Target, arginine decarboxylase from Halobacteriales: MLECDVCRDRQFTVIRIVWGTGRASTPKASFDVALAAANVHQYNLRRLSSVIPAGVTVEEVGRAPDLGPTGGALDAVLARQTSQPGTRAAAGLAWARGDDGTGIFYEEEHHDPATVRERLAAGIERGCELRGIDATSPDTCVVTADPEPEAYTTAVAAAVYGESERLC

Starting nanobody, numbered sequentially along the chain: QVQLQESGGGLVQPGGSLRLSCTASESIRNLVSMGWYRQISGKERELVARILIAFNTPDYSDSVKGRFTITRDNTKNTVYLQMNSLKRGDTAVYYCNAKFFEDQELQEIWGQGTQVTVSS

Predicted starting complex, target first:
């Protein structure tokens, strides 16, 4: 009997929480700077919805190590706020895990960090209820970019799933 | 319907202290946050301090950080606001607030307010 080698699944053991802020004369450039602060600006990010698979560790690292080839695909749950000149930007994540090791992220963004924190609190409570997770101690990470009068500001918080995968 | 009852307001000299309490008439299911807002005369109602239930953490406005402390006694459905180093600018009506889910919708309730006056 032959085993199917072409059925190999993507495997990883860690989800890394990274964050960054950036300022620039255009919105996209400020986002690029924020990603660079988190050391993930060299990848093509694919946005995931929010689910944490069993068997992985969640680590808060701030700045990613090298995660593989430049231009490769990197899966992430992403919170991003880009704000007009003179306005703050805040982005955050909350997460919780059930007894079976599965879990959920919530991501939120706003110019006001207090609004981000409140929305994360409401969201993670609802997300845990929907999934039957007893979230007695959910975790959270919120990053704020101070306003800059003549620049766009971006705040980013992301949960990065494993490593970059070559696209071609 | 759940009702919020505040107490502890009053008149105090600058630099003084007050302790506010807010008790819910019954335990609130699916509570998201509970705490205080204030309305300074001529201004919009603003956040002072609240507990974010999911994280069991306090959330303070910048104007009160380091001077005010919010704590929660879940066994009595009560939150407390310890107000130290009071300034004339803290004079306001303080309103207890709670947010919670009912029938999948976020609900918000307010107390009737308690006056805090800081004057020499």
């Amino acid at each position: 009997m032959l085993e199917c080698d072409v059925c190999r699944d993507r495997q990883f053991t860690v989800i890394r929480i990274v964050w960054g802020t950036g300022r620039a004369s255009t919105p996209k450039a400020s986002f690029d700077v924020a990603l660079a602060a988190a050391n993930v600006h060299q990848y093509n990010l694919r946005r995931l919805s929010s689910v944490i698979p069993a068997g992985v560790t969640v680590e808060e690292v701030g700045r990613a190590p090298d995660l593989g080839p430049t231009g490769g695909a990197l899966d992430a749950v992403l919170a991003r706020q880009t704000s007009q000149p003179g306005t703050r930007a805040a982005a955050g994540l909350a997460w919780a895990r059930g007894d079976d090791g599965t879990g959920i992220f919530y991501e939120e963004e706003h110019h006001d960090p207090a609004t981000v924190r409140e929305r994360l609190a409401a969201g993670i409570e609802r997300g845990c209820e929907l999934r039957g997770i007893d979230a007695t101690s959910p975790d959270t990470c919120v990053v704020t970019a101070d306003p800059e009068p003549e620049a766009y500001t971006t705040a980013v918080a992301a949960a990065v799933y494993g490593e970059s995968e070559r696209l071609c | 319907q759940v009702q919020l009852q505040e107490s502890g307001g009053g008149l105090v000299q600058p630099g003084g202290s007050l302790r506010l309490s807010c008790t819910a008439s019954e335990s609130i299911r699916n509570l998201v946050s509970m705490g205080w807002y204030r309305q300074i005369s001529g201004k919009e109602r603003e956040l002072v301090a609240r507990i974010l239930i999911a994280f069991n953490t306090p959330d303070y406005s910048d104007s009160v950080k380091g001077r005010f402390t919010i704590t929660r006694d879940n066994t009595k459905n009560t939150v407390y606001l310890q107000m130290n180093s009071l300034k004339r600018g803290d004079t306001a009506v303080y309103y207890c607030n709670a947010k919670f889910f009912e029938d999948q919708e976020l609900q918000e309730i307010w107390g009737q307010g308690t006056q805090v006056t800081v004057s020499s």

All structures and outcomes here were computed, and none has experimental support.

## Trial 1

L52P was predicted to loosen the binder's hold greatly relative to the starting design, the first baseline. Leu52 in CDR2 had rested against target Arg117 and Ala121; with proline, no reliable pose emerged. Proline may have both removed that packing and distorted the backbone.

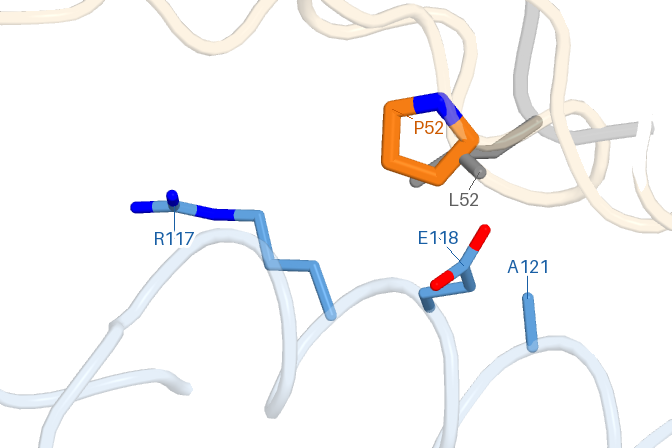
L52P, with the old side chain gray, the new one orange, and target Arg117, Glu118 and Ala121 blue. Only one of the repeated predictions is pictured each time, with dashes for its possible hydrogen bonds; the text follows the consensus of the predictions, so the two can differ.

## Trial 2

The A54I+T57S variant was predicted to associate about as readily as the baseline and was not kept. In CDR2, Ala54 had touched only target Ala121, while Ile54 also reached Ile124, Glu125 and Pro138. Ser57 hydrogen-bonded to target Arg117, where Thr57 had made no lasting contact. The added contacts left the level outcome unexplained.

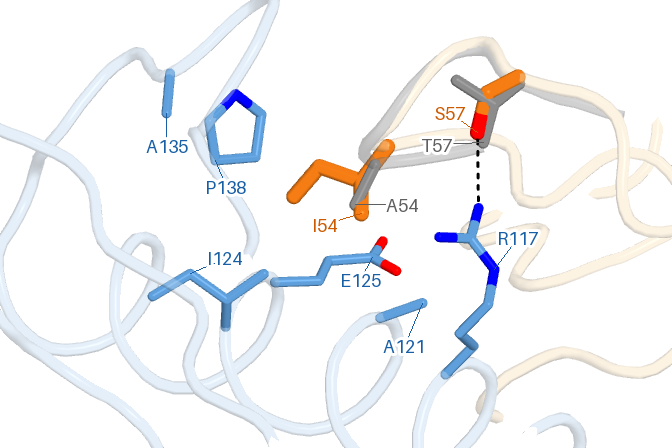
A54I+T57S beside target Arg117, Ala121, Ile124, Glu125 and Pro138.

## Trial 3

V32Y+A54V gave a poorer predicted binder and was dropped. Val32 in CDR1 and Ala54 had touched target Ala122 and Ala121, respectively. The pose changed: Tyr32 hydrogen-bonded to target Glu148 and the Glu150 backbone, while Val54 grazed Glu150. Tyrosine may have been too bulky for the original site.

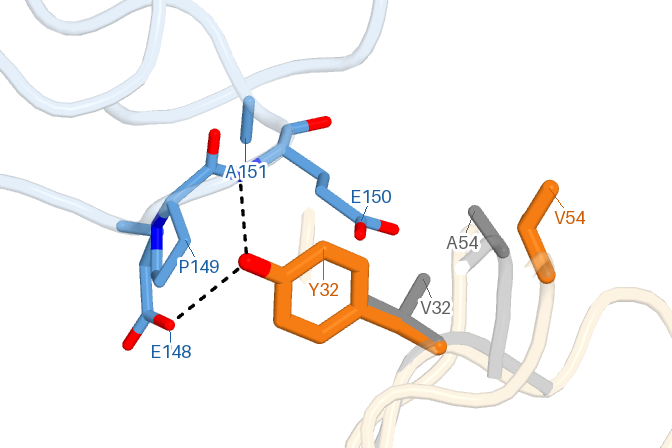
V32Y+A54V near target Glu148 and Glu150, with the old binder laid onto the new pose.

## Trial 4

With R50Y+D59E, predicted binding dropped sharply, and the baseline stayed. In CDR2, Arg50 had formed a salt bridge with target Glu118 and a hydrogen bond to the Ala114 backbone, while Asp59 had paired with target Arg117. The variant had no dependable pose, perhaps because both charge pairs were disturbed together.

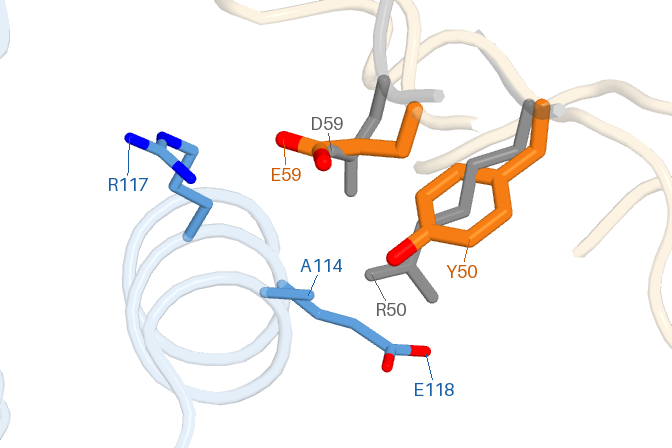
R50Y+D59E beside target Ala114, Arg117 and Glu118.

## Trial 5

Modelled affinity was greatly diminished by V32I+F55M, which was discarded. Val32 had touched target Ala122, and Phe55 in CDR2 had nestled among target Ala94, Leu120, Ala121, Ile124, Pro138 and Thr140. The variant could not be placed reliably. Flexible methionine may have filled this largely nonpolar patch poorly, though Ile32 could also have contributed.

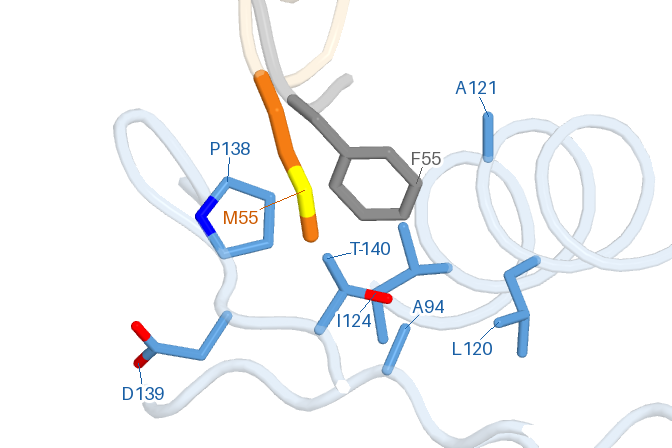
F55M, laid onto the earlier pose, among target Ala94, Leu120, Ile124 and Pro138.

## Trial 6

R50L+A54S made the predicted hold far looser and was set aside. No convincing complex emerged. Leucine could not reproduce Arg50's polar bonds to target Glu118 and Ala114, and serine brought a hydroxyl to Ala54's nonpolar contact with target Ala121. Either could have mattered.

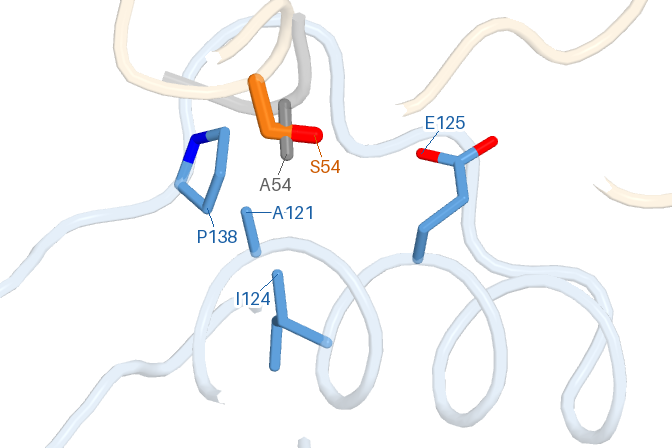
A54S beside target Ala121, Ile124, Glu125 and Pro138.

## Trial 7

The Q104L variant was expected to bind about as readily as the baseline, which stayed. Gln104 in CDR3 had packed against target Arg126 and hydrogen-bonded to it. Leucine kept only the packing, suggesting that the hydrogen bond added little.

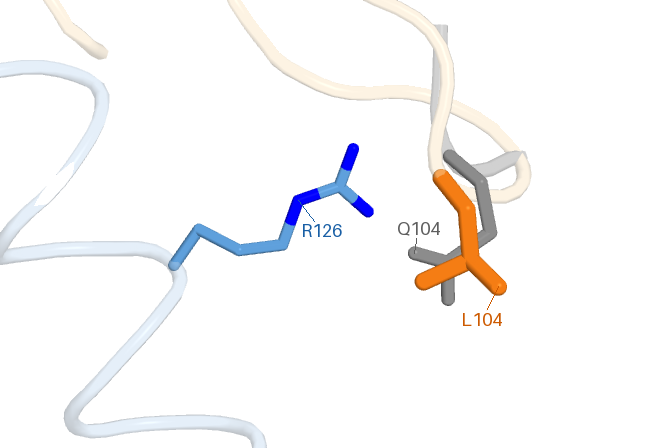
Q104L beside target Arg126.

## Trial 8

A54L+D59R produced a far poorer predicted binder and was rejected. Ala54 had met target Ala121, and Asp59 had paired with target Arg117, but the variant's pose was uncertain. Arg59 plausibly turned that attraction into repulsion; Leu54's share remained unknown.

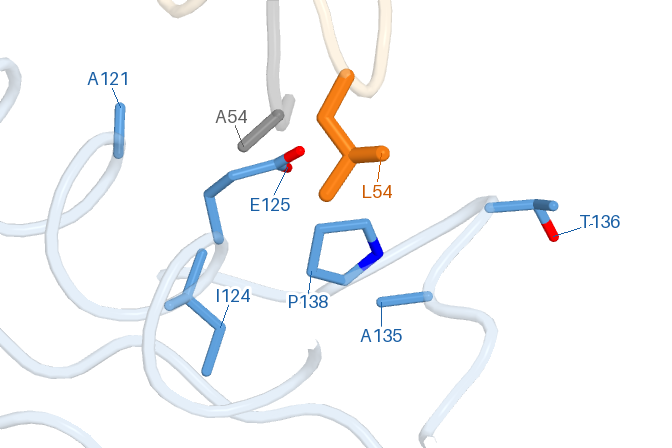
A54L, laid onto the earlier pose, near target Ala121, Ile124, Glu125 and Pro138.

## Trial 9

Given R50Q+F101W, computed binding rose, and the variant became the baseline. Phe101 in CDR3 had rested on target Ala122; Trp101 kept that contact, hydrogen-bonded to the Ala122 backbone and reached target Arg126. Gln50 only brushed target Ala114 and Glu118, losing arginine's bonds. Tryptophan's larger ring and NH donor may have outweighed that loss.

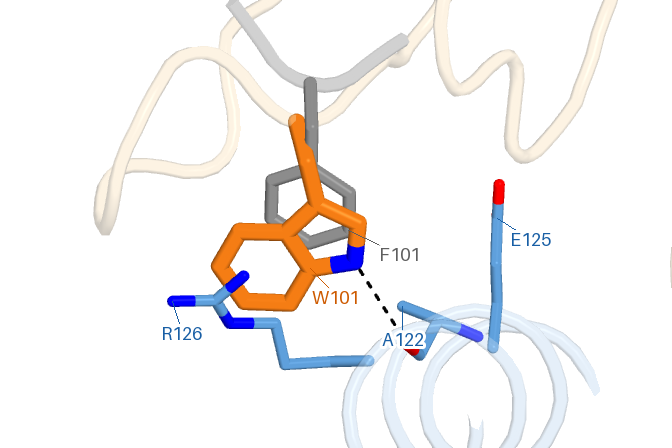
F101W beside target Ala122, Glu125 and Arg126.

## Trial 10

Predicted affinity was diminished by V32L+D59E, so neither replacement was kept. Leu32, like valine, touched target Ala121 and Ala122. Glu59 formed a salt bridge with target Arg117, which Asp59 only grazed in this baseline, and binder Ala54 gained contact with target Glu125. However, Leu52 lost its packing against target Ala121, and Trp101 its hydrogen bond, which may have cost more than was gained.

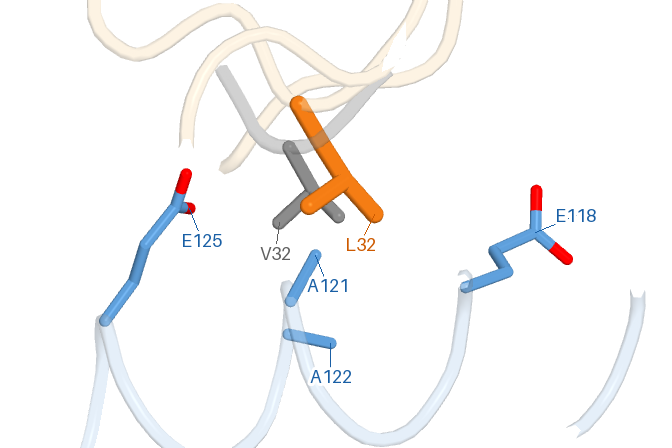
V32L beside target Glu118, Ala121, Ala122 and Glu125.

## Trial 11

Q50R tightened the predicted hold and was carried forward. In place of glutamine's glancing contacts, arginine restored the salt bridge to target Glu118 and the hydrogen bond to the Ala114 backbone. The baseline now differed from the start only by F101W, isolating that replacement as a predicted gain too.

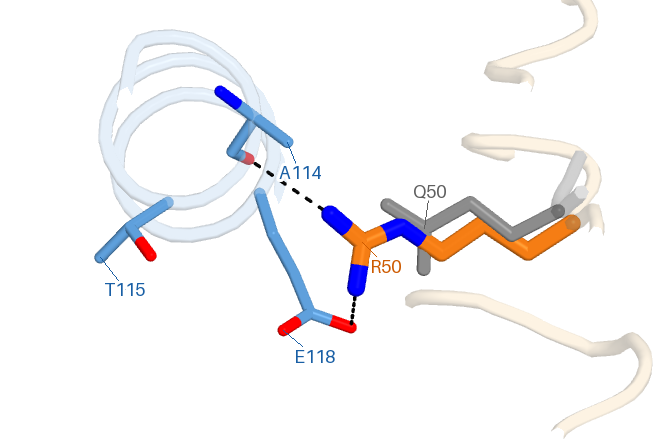
Q50R beside target Ala114, Thr115 and Glu118.

## Trial 12

The N30R+A54I variant was predicted to associate more readily and became the baseline. Asn30 in CDR1 had scarcely reached target Glu125 and Glu129; the longer, positive Arg30 formed salt bridges with both. Ile54 again extended its position's packing from target Ala121 to Ile124, Glu125 and Pro138. Trial 2's level result pointed toward Arg30 as the main contributor, but neither replacement was tested alone.

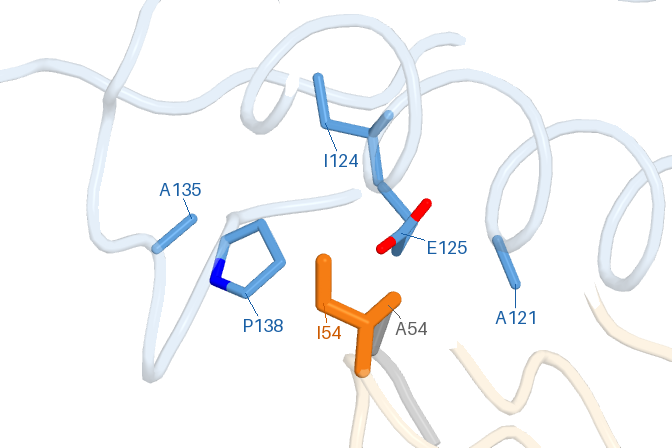
A54I beside target Ala121, Ile124, Glu125 and Pro138.

## Trial 13

L52Y+F55H made a much poorer binder in prediction and was discarded. Leu52 had lain against target Arg117, Glu118 and Ala121, and Phe55 in the patch around target Leu120 and Ile124. No trustworthy pose remained. Tyrosine may have crowded the helix, and histidine may have been too polar for the patch.

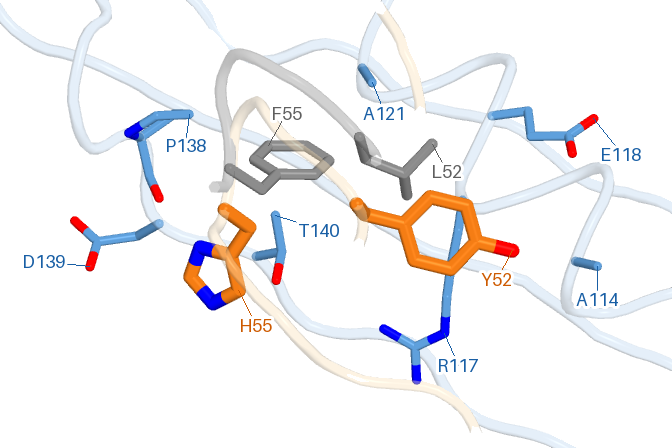
L52Y+F55H near target Arg117, Glu118, Ala121, Pro138 and Thr140.

## Trial 14

With R30N+S33T, modelled binding dropped, and the baseline stood. Asn30 gave up the salt bridges to target Glu125 and Glu129. Ser33 in CDR1 had hydrogen-bonded to target Glu118, whereas Thr33 made no stable contact, and binder Leu52 also lost touch with that glutamate. Losses at either site could have explained the decline.

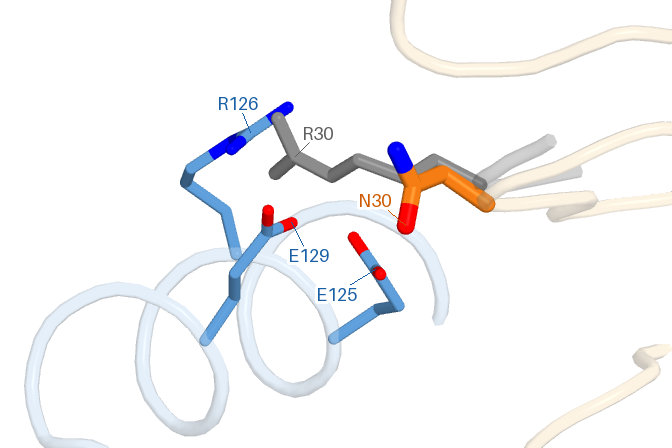
R30N beside target Glu125, Arg126 and Glu129.

## Trial 15

Predicted affinity was greatly diminished by R50Y+D59M, which was not kept. Tyr50 hydrogen-bonded to target Glu118 but lacked arginine's salt bridge and backbone bond. Met59 lay against target Ala114 and Arg117 without aspartate's charge pairing. Binder Ser33 and Lys99 also lost their bonds to target Glu118, suggesting that neutral contacts could not sustain this polar network.

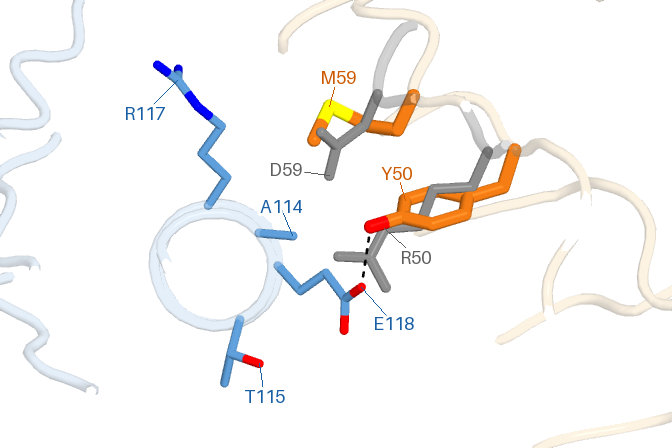
R50Y+D59M beside target Ala114, Thr115, Arg117 and Glu118.

## Final design

The best design came from trial 12 and carried N30R+A54I+F101W. It was predicted to bind far better than the start, with a confidently modelled interface.

Final sequence: QVQLQESGGGLVQPGGSLRLSCTASESIRRLVSMGWYRQISGKERELVARILIIFNTPDYSDSVKGRFTITRDNTKNTVYLQMNSLKRGDTAVYYCNAKFWEDQELQEIWGQGTQVTVSS

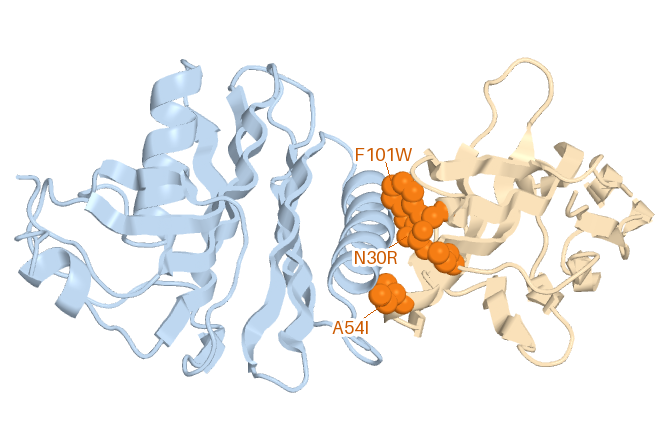
The final complex, with the target pale blue, the binder pale orange and the side chains changed by N30R+A54I+F101W as orange spheres.

## What the target wanted

The predictions favored nonpolar packing around target Ala121, Ala122 and Ile124. The binder supplied it through compact Val32, aliphatic Leu52 and Ile54, aromatic Phe55, and Trp101, which added a backbone hydrogen bond. Binder position 104 accepted either glutamine or leucine.

Complementary charges were favored on both sides of that core. Binder Arg50 and Lys99, helped by small, polar Ser33, met target Glu118. Binder Asp59 paired with target Arg117, and binder Arg30 with target Glu125 and Glu129. The gains from Arg50 and Trp101 were isolated, while most other preferences rested on paired replacements.

The predictions disfavored proline at binder position 52. They also disfavored pairs that enlarged Val32, replaced Phe55, reversed Asp59's charge or neutralized positions 50 and 59 together.